Editing a nanobody against a ribonuclease P protein

Our target was the ribonuclease P protein component from Polynucleobacter: MNSARITELLKTRPKANLYWGLYSVLVSQDTKPDLGIAVAKKLVKRAVDRNRLKRMVREMIWAAQTTTLHNDVVIKLKKPIGRETRGRLRKKEKDVLRVQVTGLL

Our starting binder was this nanobody, 119 residues long: QVQLQESGGGLVQAGGSLRLSCAASGFTFRIIMMGWYRQAPGKEREFVAAILSNGILLYADSVKGRFTISRDNAKNTVYLQMNSLKPEDTAVYYCAAEVYKGDEYKAYWGQGTQVTVSS

In silico complex, binder last:
Amino acid sequence: MNSARITELLKTRPKANLYWGLYSVLVSQDTKPDLGIAVAKKLVKRAVDRNRLKRMVREMIWAAQTTTLHNDVVIKLKKPIGRETRGRLRKKEKDVLRVQVTGLL
Amino acid sequence: QVQLQESGGGLVQAGGSLRLSCAASGFTFRIIMMGWYRQAPGKEREFVAAILSNGILLYADSVKGRFTISRDNAKNTVYLQMNSLKPEDTAVYYCAAEVYKGDEYKAYWGQGTQVTVSS
């Protein structure tokens, strides 16, 4: 999903919790639904950790077919990671982030 | 056939306790998480508690110290012990299980059990 479309979806009201916002807009049946993932560098400093979170979320959204069937979706991280781990994404924090995505799907 | 069956919901007075159970059956794939979510009328579904396959326990801040999740490994059953219940805990409680089948992630949900906390 290109950045202009992400910006457009971010103007809508999300389904959200403390950790994530999920923005979705119905698209026409003739349009292939798309996924945008917003994990800001200021929230996740290391590129490897941003990529790990993006992969996790992509896999979860892909598997949640009912959420993405006819909707463009943007999922946005709202909370910085690594507060107690020198900016590193460790397994327990990734697990917290995962269960919070599950709650929005 | 994969199934999650919740039980133990009901009506209880504030300060009381309930124990929810969720029995998982028909899973031929490794379960990586079992947990509880809840939804009050007019609100979005929210995370409550989870137990991961590696034994890590996760709780929402609103329930820490009051709720305890546990698992009977022999029965693929998880329990949510809910103490010091408040009217704000009133919701439909859903059991959830996460699995991987190869590289496919899938979440399964129970039908829900009503918990009502009266003043």

I number each chain sequentially, without an antibody scheme. All the structures and binding changes here were computed, not measured.

The site centered on the target's C-terminal helix. Binder M33, F47 and L58 gathered around target V99, and binder L52 lay against target D95. Binder Y37 hydrogen-bonded to the backbone of V99, while binder E98 made a salt bridge with target R98 and a hydrogen bond to T102. Each variant was built on the best design so far, which I call the template.

Where L52I+K106N was made, predicted affinity slipped. In the template, CDR2 residue L52 rested on target D95, and CDR3 residue K106 grazed target A63. The variant could not be placed reliably, so the contacts did not reveal which edit hurt.

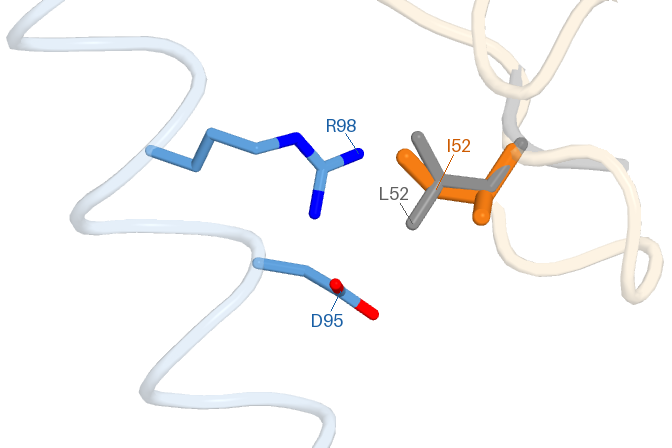
L52I near target D95 and R98, with the variant laid onto the template's pose, the old side chain gray, the new one orange and target residues blue. Here and below, any dashes link polar atoms that lie close in one sampled model; the description keeps to bonds found in a majority of the models.

Due to K106R+A107F, the modelled interaction was undermined. Arginine kept the positive charge near target A63, while phenylalanine added a large ring where binder A107 had no lasting contact. That bulk may have been hard to accommodate, but no dependable pose emerged to show it.

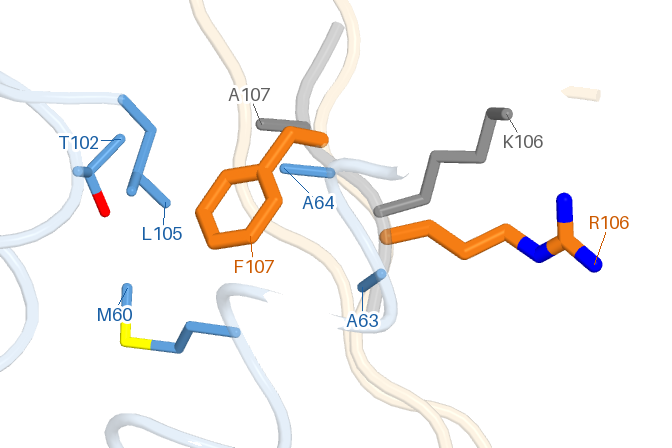
K106R+A107F, with target M60, A63, A64, T102 and L105.

My guess from the predictions was that M33I+E98D weakened binding. A flexible CDR1 methionine against target V99 became a branched isoleucine, and the CDR3 acid reaching target R98 and T102 became a carbon shorter. The new contacts were uncertain, and the starting design remained the template.

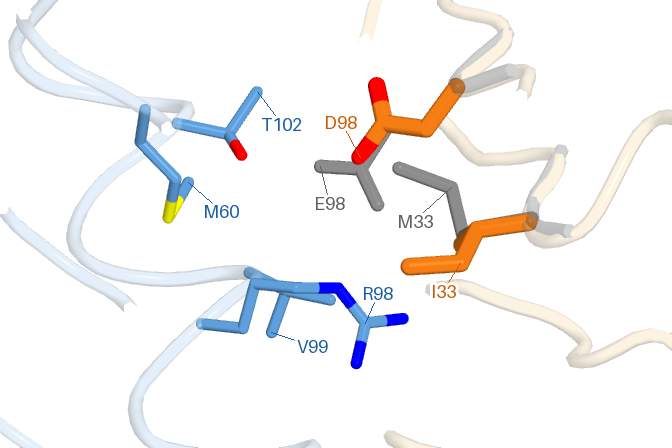
M33I+E98D laid onto the template's pose, near target R98, V99 and T102.

With N54D+E98D, the binder likely ranked far above the template in predicted binding. In CDR2, N54 had only brushed target K91, whereas the negatively charged D54 formed a salt bridge with it. Binder D98 gave up the bridge to target R98 but kept the hydrogen bond to T102.

Elsewhere, binder I32 settled against target R98, binder R45 hydrogen-bonded to the backbone of target G103, and binder Y100 to target E59. Binder Y105 lost its hydrogen bond to target T102. Both the new charge pair and this wider adjustment may have helped, so I cannot credit either edit alone. Both were carried into the new template.

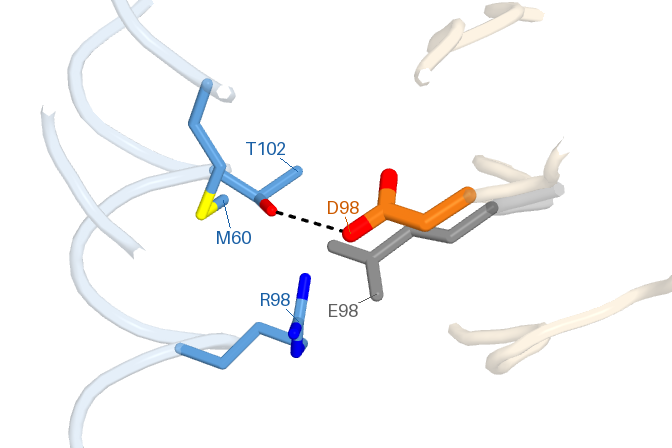
E98D, with target M60, R98 and T102.

Where F29G+Y100R was made, computed affinity fell sharply. Binder Y100 had both leaned on target E59 and hydrogen-bonded to it. Arginine could in principle pair with that acid, but no convincing pose was found. Binder F29 had no regular target contact, although replacing it with glycine could have loosened CDR1.

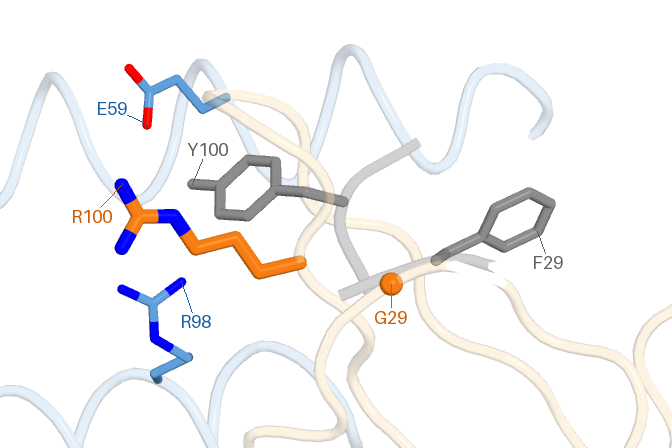
F29G+Y100R, with target E59 and R98.

Due to Y100K+Y105G, the predicted interaction was badly undermined. Binder K100 lost the tyrosine's hold on target E59, despite its complementary charge. Binder Y105 had covered target E59, M60 and A63, which glycine hardly reached. Binder D98 gained a salt bridge to target R98, while binder R45 lost its bond to target G103. I infer that the bridge could not make up for the missing aromatic surface.

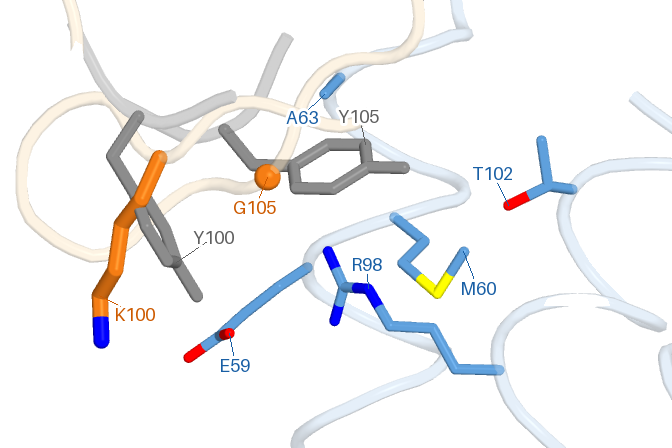
Y100K+Y105G, with target E59, M60, A63 and R98.

My reading was that L52Q+L58I greatly weakened modelled binding. Binder L52 had met target D95, and framework L58 had spanned target D95, V96 and V99. Glutamine added polarity and isoleucine moved the branch toward the backbone. Either might have spoiled the fit, though the variant's placement was unresolved.

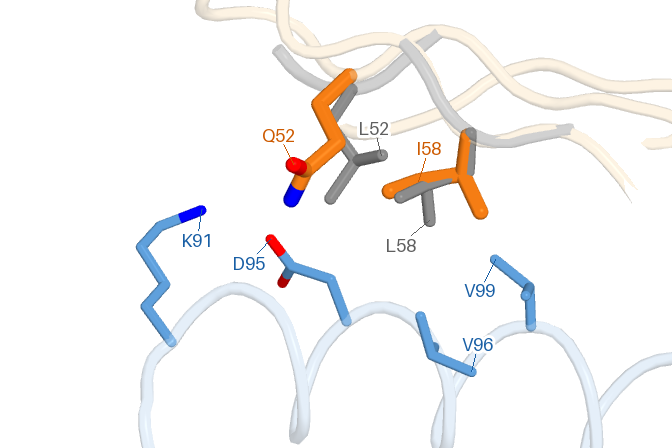
L52Q+L58I laid onto the template's pose, near target D95, V96 and V99.

With L52F+I56V, the binder was predicted to rank above the template. Binder F52 kept leucine's contact with target D95 and also reached V99. Binder V56, like the isoleucine before it, only skimmed target K91 and D95. A broader hydrophobic cover over V99 seemed the likelier explanation, though the edits were not separated. This became the template, carrying L52F+N54D+I56V+E98D.

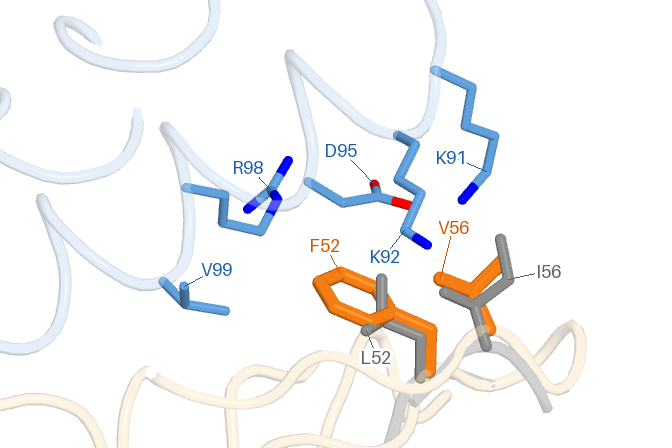
L52F+I56V, with target K91, D95 and V99.

Where I32E+A50W was made, expected affinity dropped steeply. Binder I32 had lain along target R98, and glutamate offered a complementary charge at the cost of nonpolar surface. Binder A50 had been just within reach of target V99, where tryptophan may have overfilled an already crowded space. No trustworthy pose was available to check either idea.

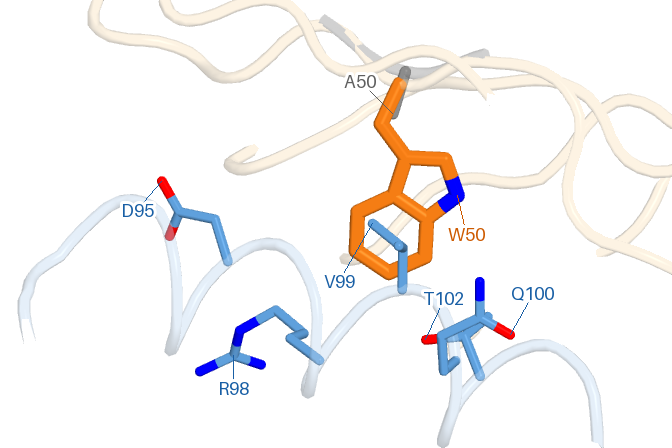
A50W laid onto the template's pose, near target D95, R98 and V99.

Due to F52H+Y105M, the computed interaction was severely undermined, and the nanobody sat differently. Binder position 52 left target D95 and V99 for R55. Binder position 105 left target E59, M60 and A63, instead touching R58 and forming a backbone-to-backbone hydrogen bond with target M1. The original rings may have helped set the template's orientation.

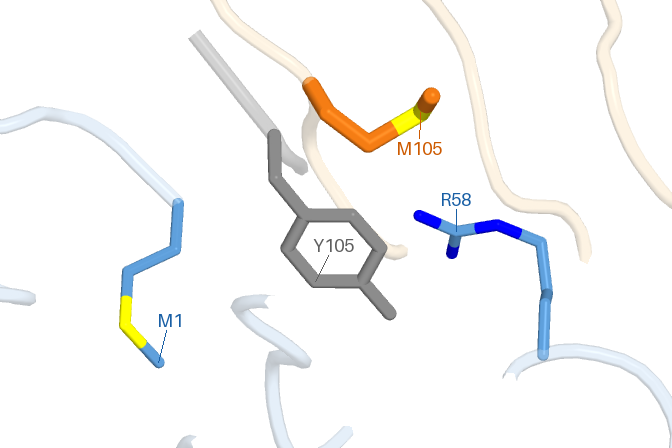
Y105M near target M1 and R58, with the old binder laid onto the new pose.

My guess was that M33I+A107Y greatly weakened predicted binding. Binder M33 now lay across target V99 and T102, while binder A107 still had no persistent partner. The variant gave no reliable pose. M33I and a ring at position 107 had each appeared in a losing pair before, which made both suspect without isolating either.

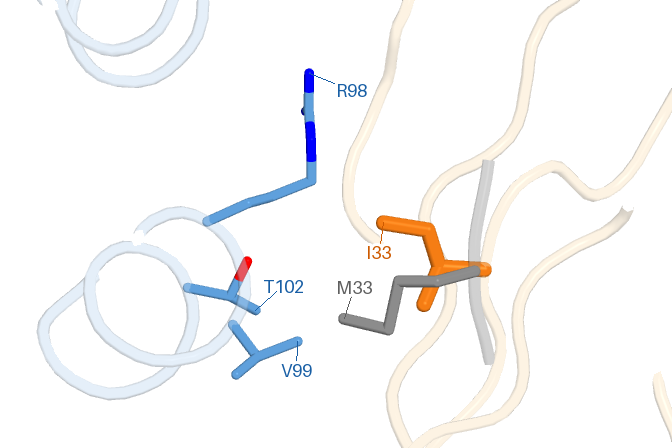
M33I laid onto the template's pose, near target R98, V99 and T102.

With F52L+L58V, the binder likely ranked far below the template in computed binding. The edits removed the ring over target D95 and V99 and shortened binder L58, which had touched target K92, D95, V96 and V99. The new arrangement was uncertain. Since leucine at 52 had served in earlier templates, I suspect that the shorter reach at 58 contributed.

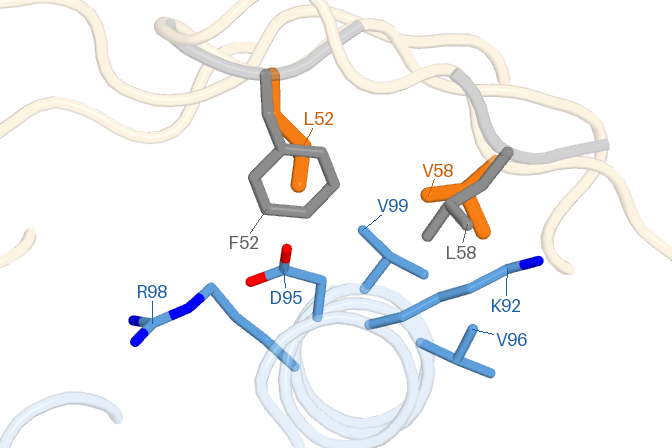
F52L+L58V, with target K92, D95, V96 and V99.

Where D54I+D98K was made, predicted affinity plunged. Isoleucine could not replace binder D54's salt bridge with target K91. Lysine displaced the acid that had hydrogen-bonded to target T102, putting a positive charge near target R98. A poor charge match was plausible, although the complex could not be modelled with confidence.

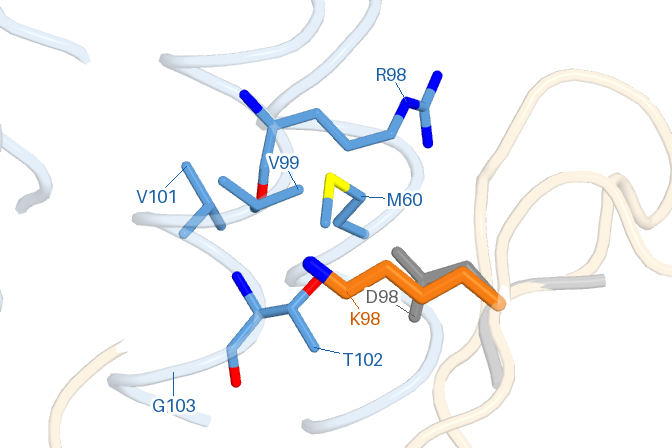
D98K laid onto the template's pose, near target M60, R98 and T102.

Due to F52V+D98E, the modelled interaction was heavily undermined. Valine offered much less surface than binder F52 had presented to target D95 and V99. Glutamate restored the starting residue at binder position 98, where either acid had been able to bond to target T102. Without a settled pose, I could not tell whether its extra length also hurt.

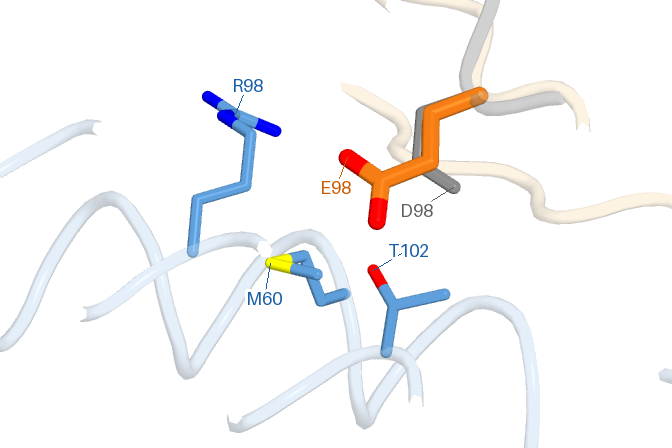
D98E laid onto the template's pose, near target M60, R98 and T102.

My reading of the prediction was that D54Q+L57E weakened binding substantially. The salt bridge from binder D54 to target K91 dwindled to a glancing contact with neutral glutamine. Binder L57 had lightly touched target K92, and E57 found no stable partner. An acid at 57 apparently could not stand in for the one at 54.

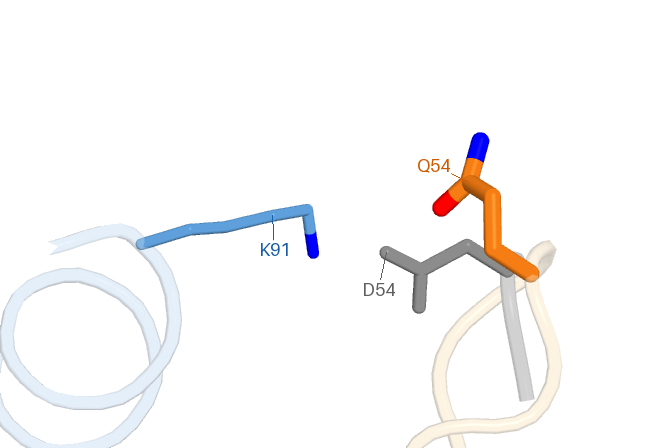
D54Q beside target K91.

With I32T+F52L, the binder was expected to rank far below the template. Binder I32 had rested against target R98, but the smaller, more polar threonine held no consistent contact. The pose changed, leaving binder L52 against target E59 instead of D95 and V99. Trimming both hydrophobic side chains may have loosened the original seating.

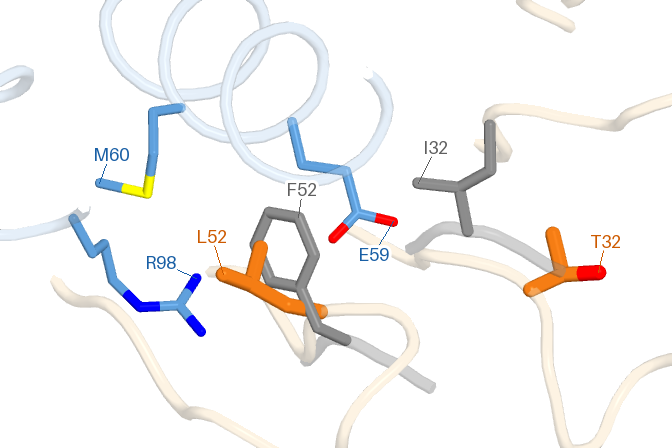
I32T+F52L near target E59, M60 and R98, with the old binder laid onto the new pose.

The best design overall carried L52F+N54D+I56V+E98D. It ranked far above the start in predicted binding, and its interface was modelled with confidence.

Its sequence was: QVQLQESGGGLVQAGGSLRLSCAASGFTFRIIMMGWYRQAPGKEREFVAAIFSDGVLLYADSVKGRFTISRDNAKNTVYLQMNSLKPEDTAVYYCAADVYKGDEYKAYWGQGTQVTVSS

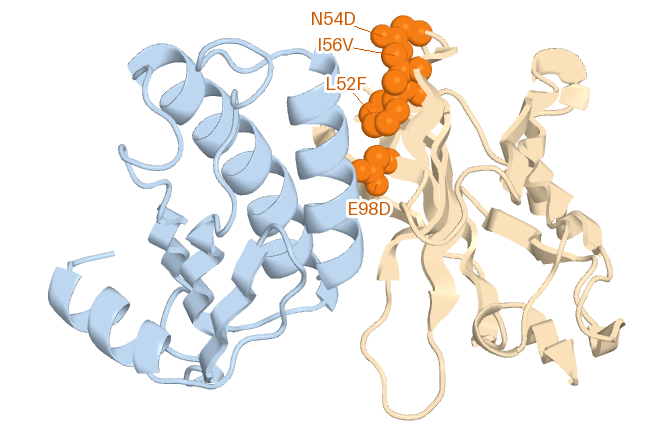
The whole final complex, with the target pale blue, the binder pale orange and the side chains of L52F+N54D+I56V+E98D as orange spheres.

So what did this target want? At the center, the predictions favored hydrophobic cover around target V99, supplied by binder M33, F47, F52 and L58, with phenylalanine the best option seen at 52. Binder I32 lay against neighboring target R98. Binder Y37 bonded to the backbone of target V99, and binder W109 rested on target T102, although these framework residues, like F47, were never varied.

Around that center, the predictions favored short acids in specific places: binder D54 facing target K91, and binder D98 hydrogen-bonding to target T102. They also favored tyrosines at binder positions 100 and 105, the first bonding to target E59 and the second covering E59, M60 and A63.

Because the edits came in pairs, warnings about single positions remain inferences. On the binder, the predictions argued against removing those acids or rings, making 32 or 52 more polar, branching 33 or 58 close to the backbone, and adding bulky rings at 50 or 107. They also discouraged trading a well-seated side chain for a charged one merely because the target offered an opposite charge nearby.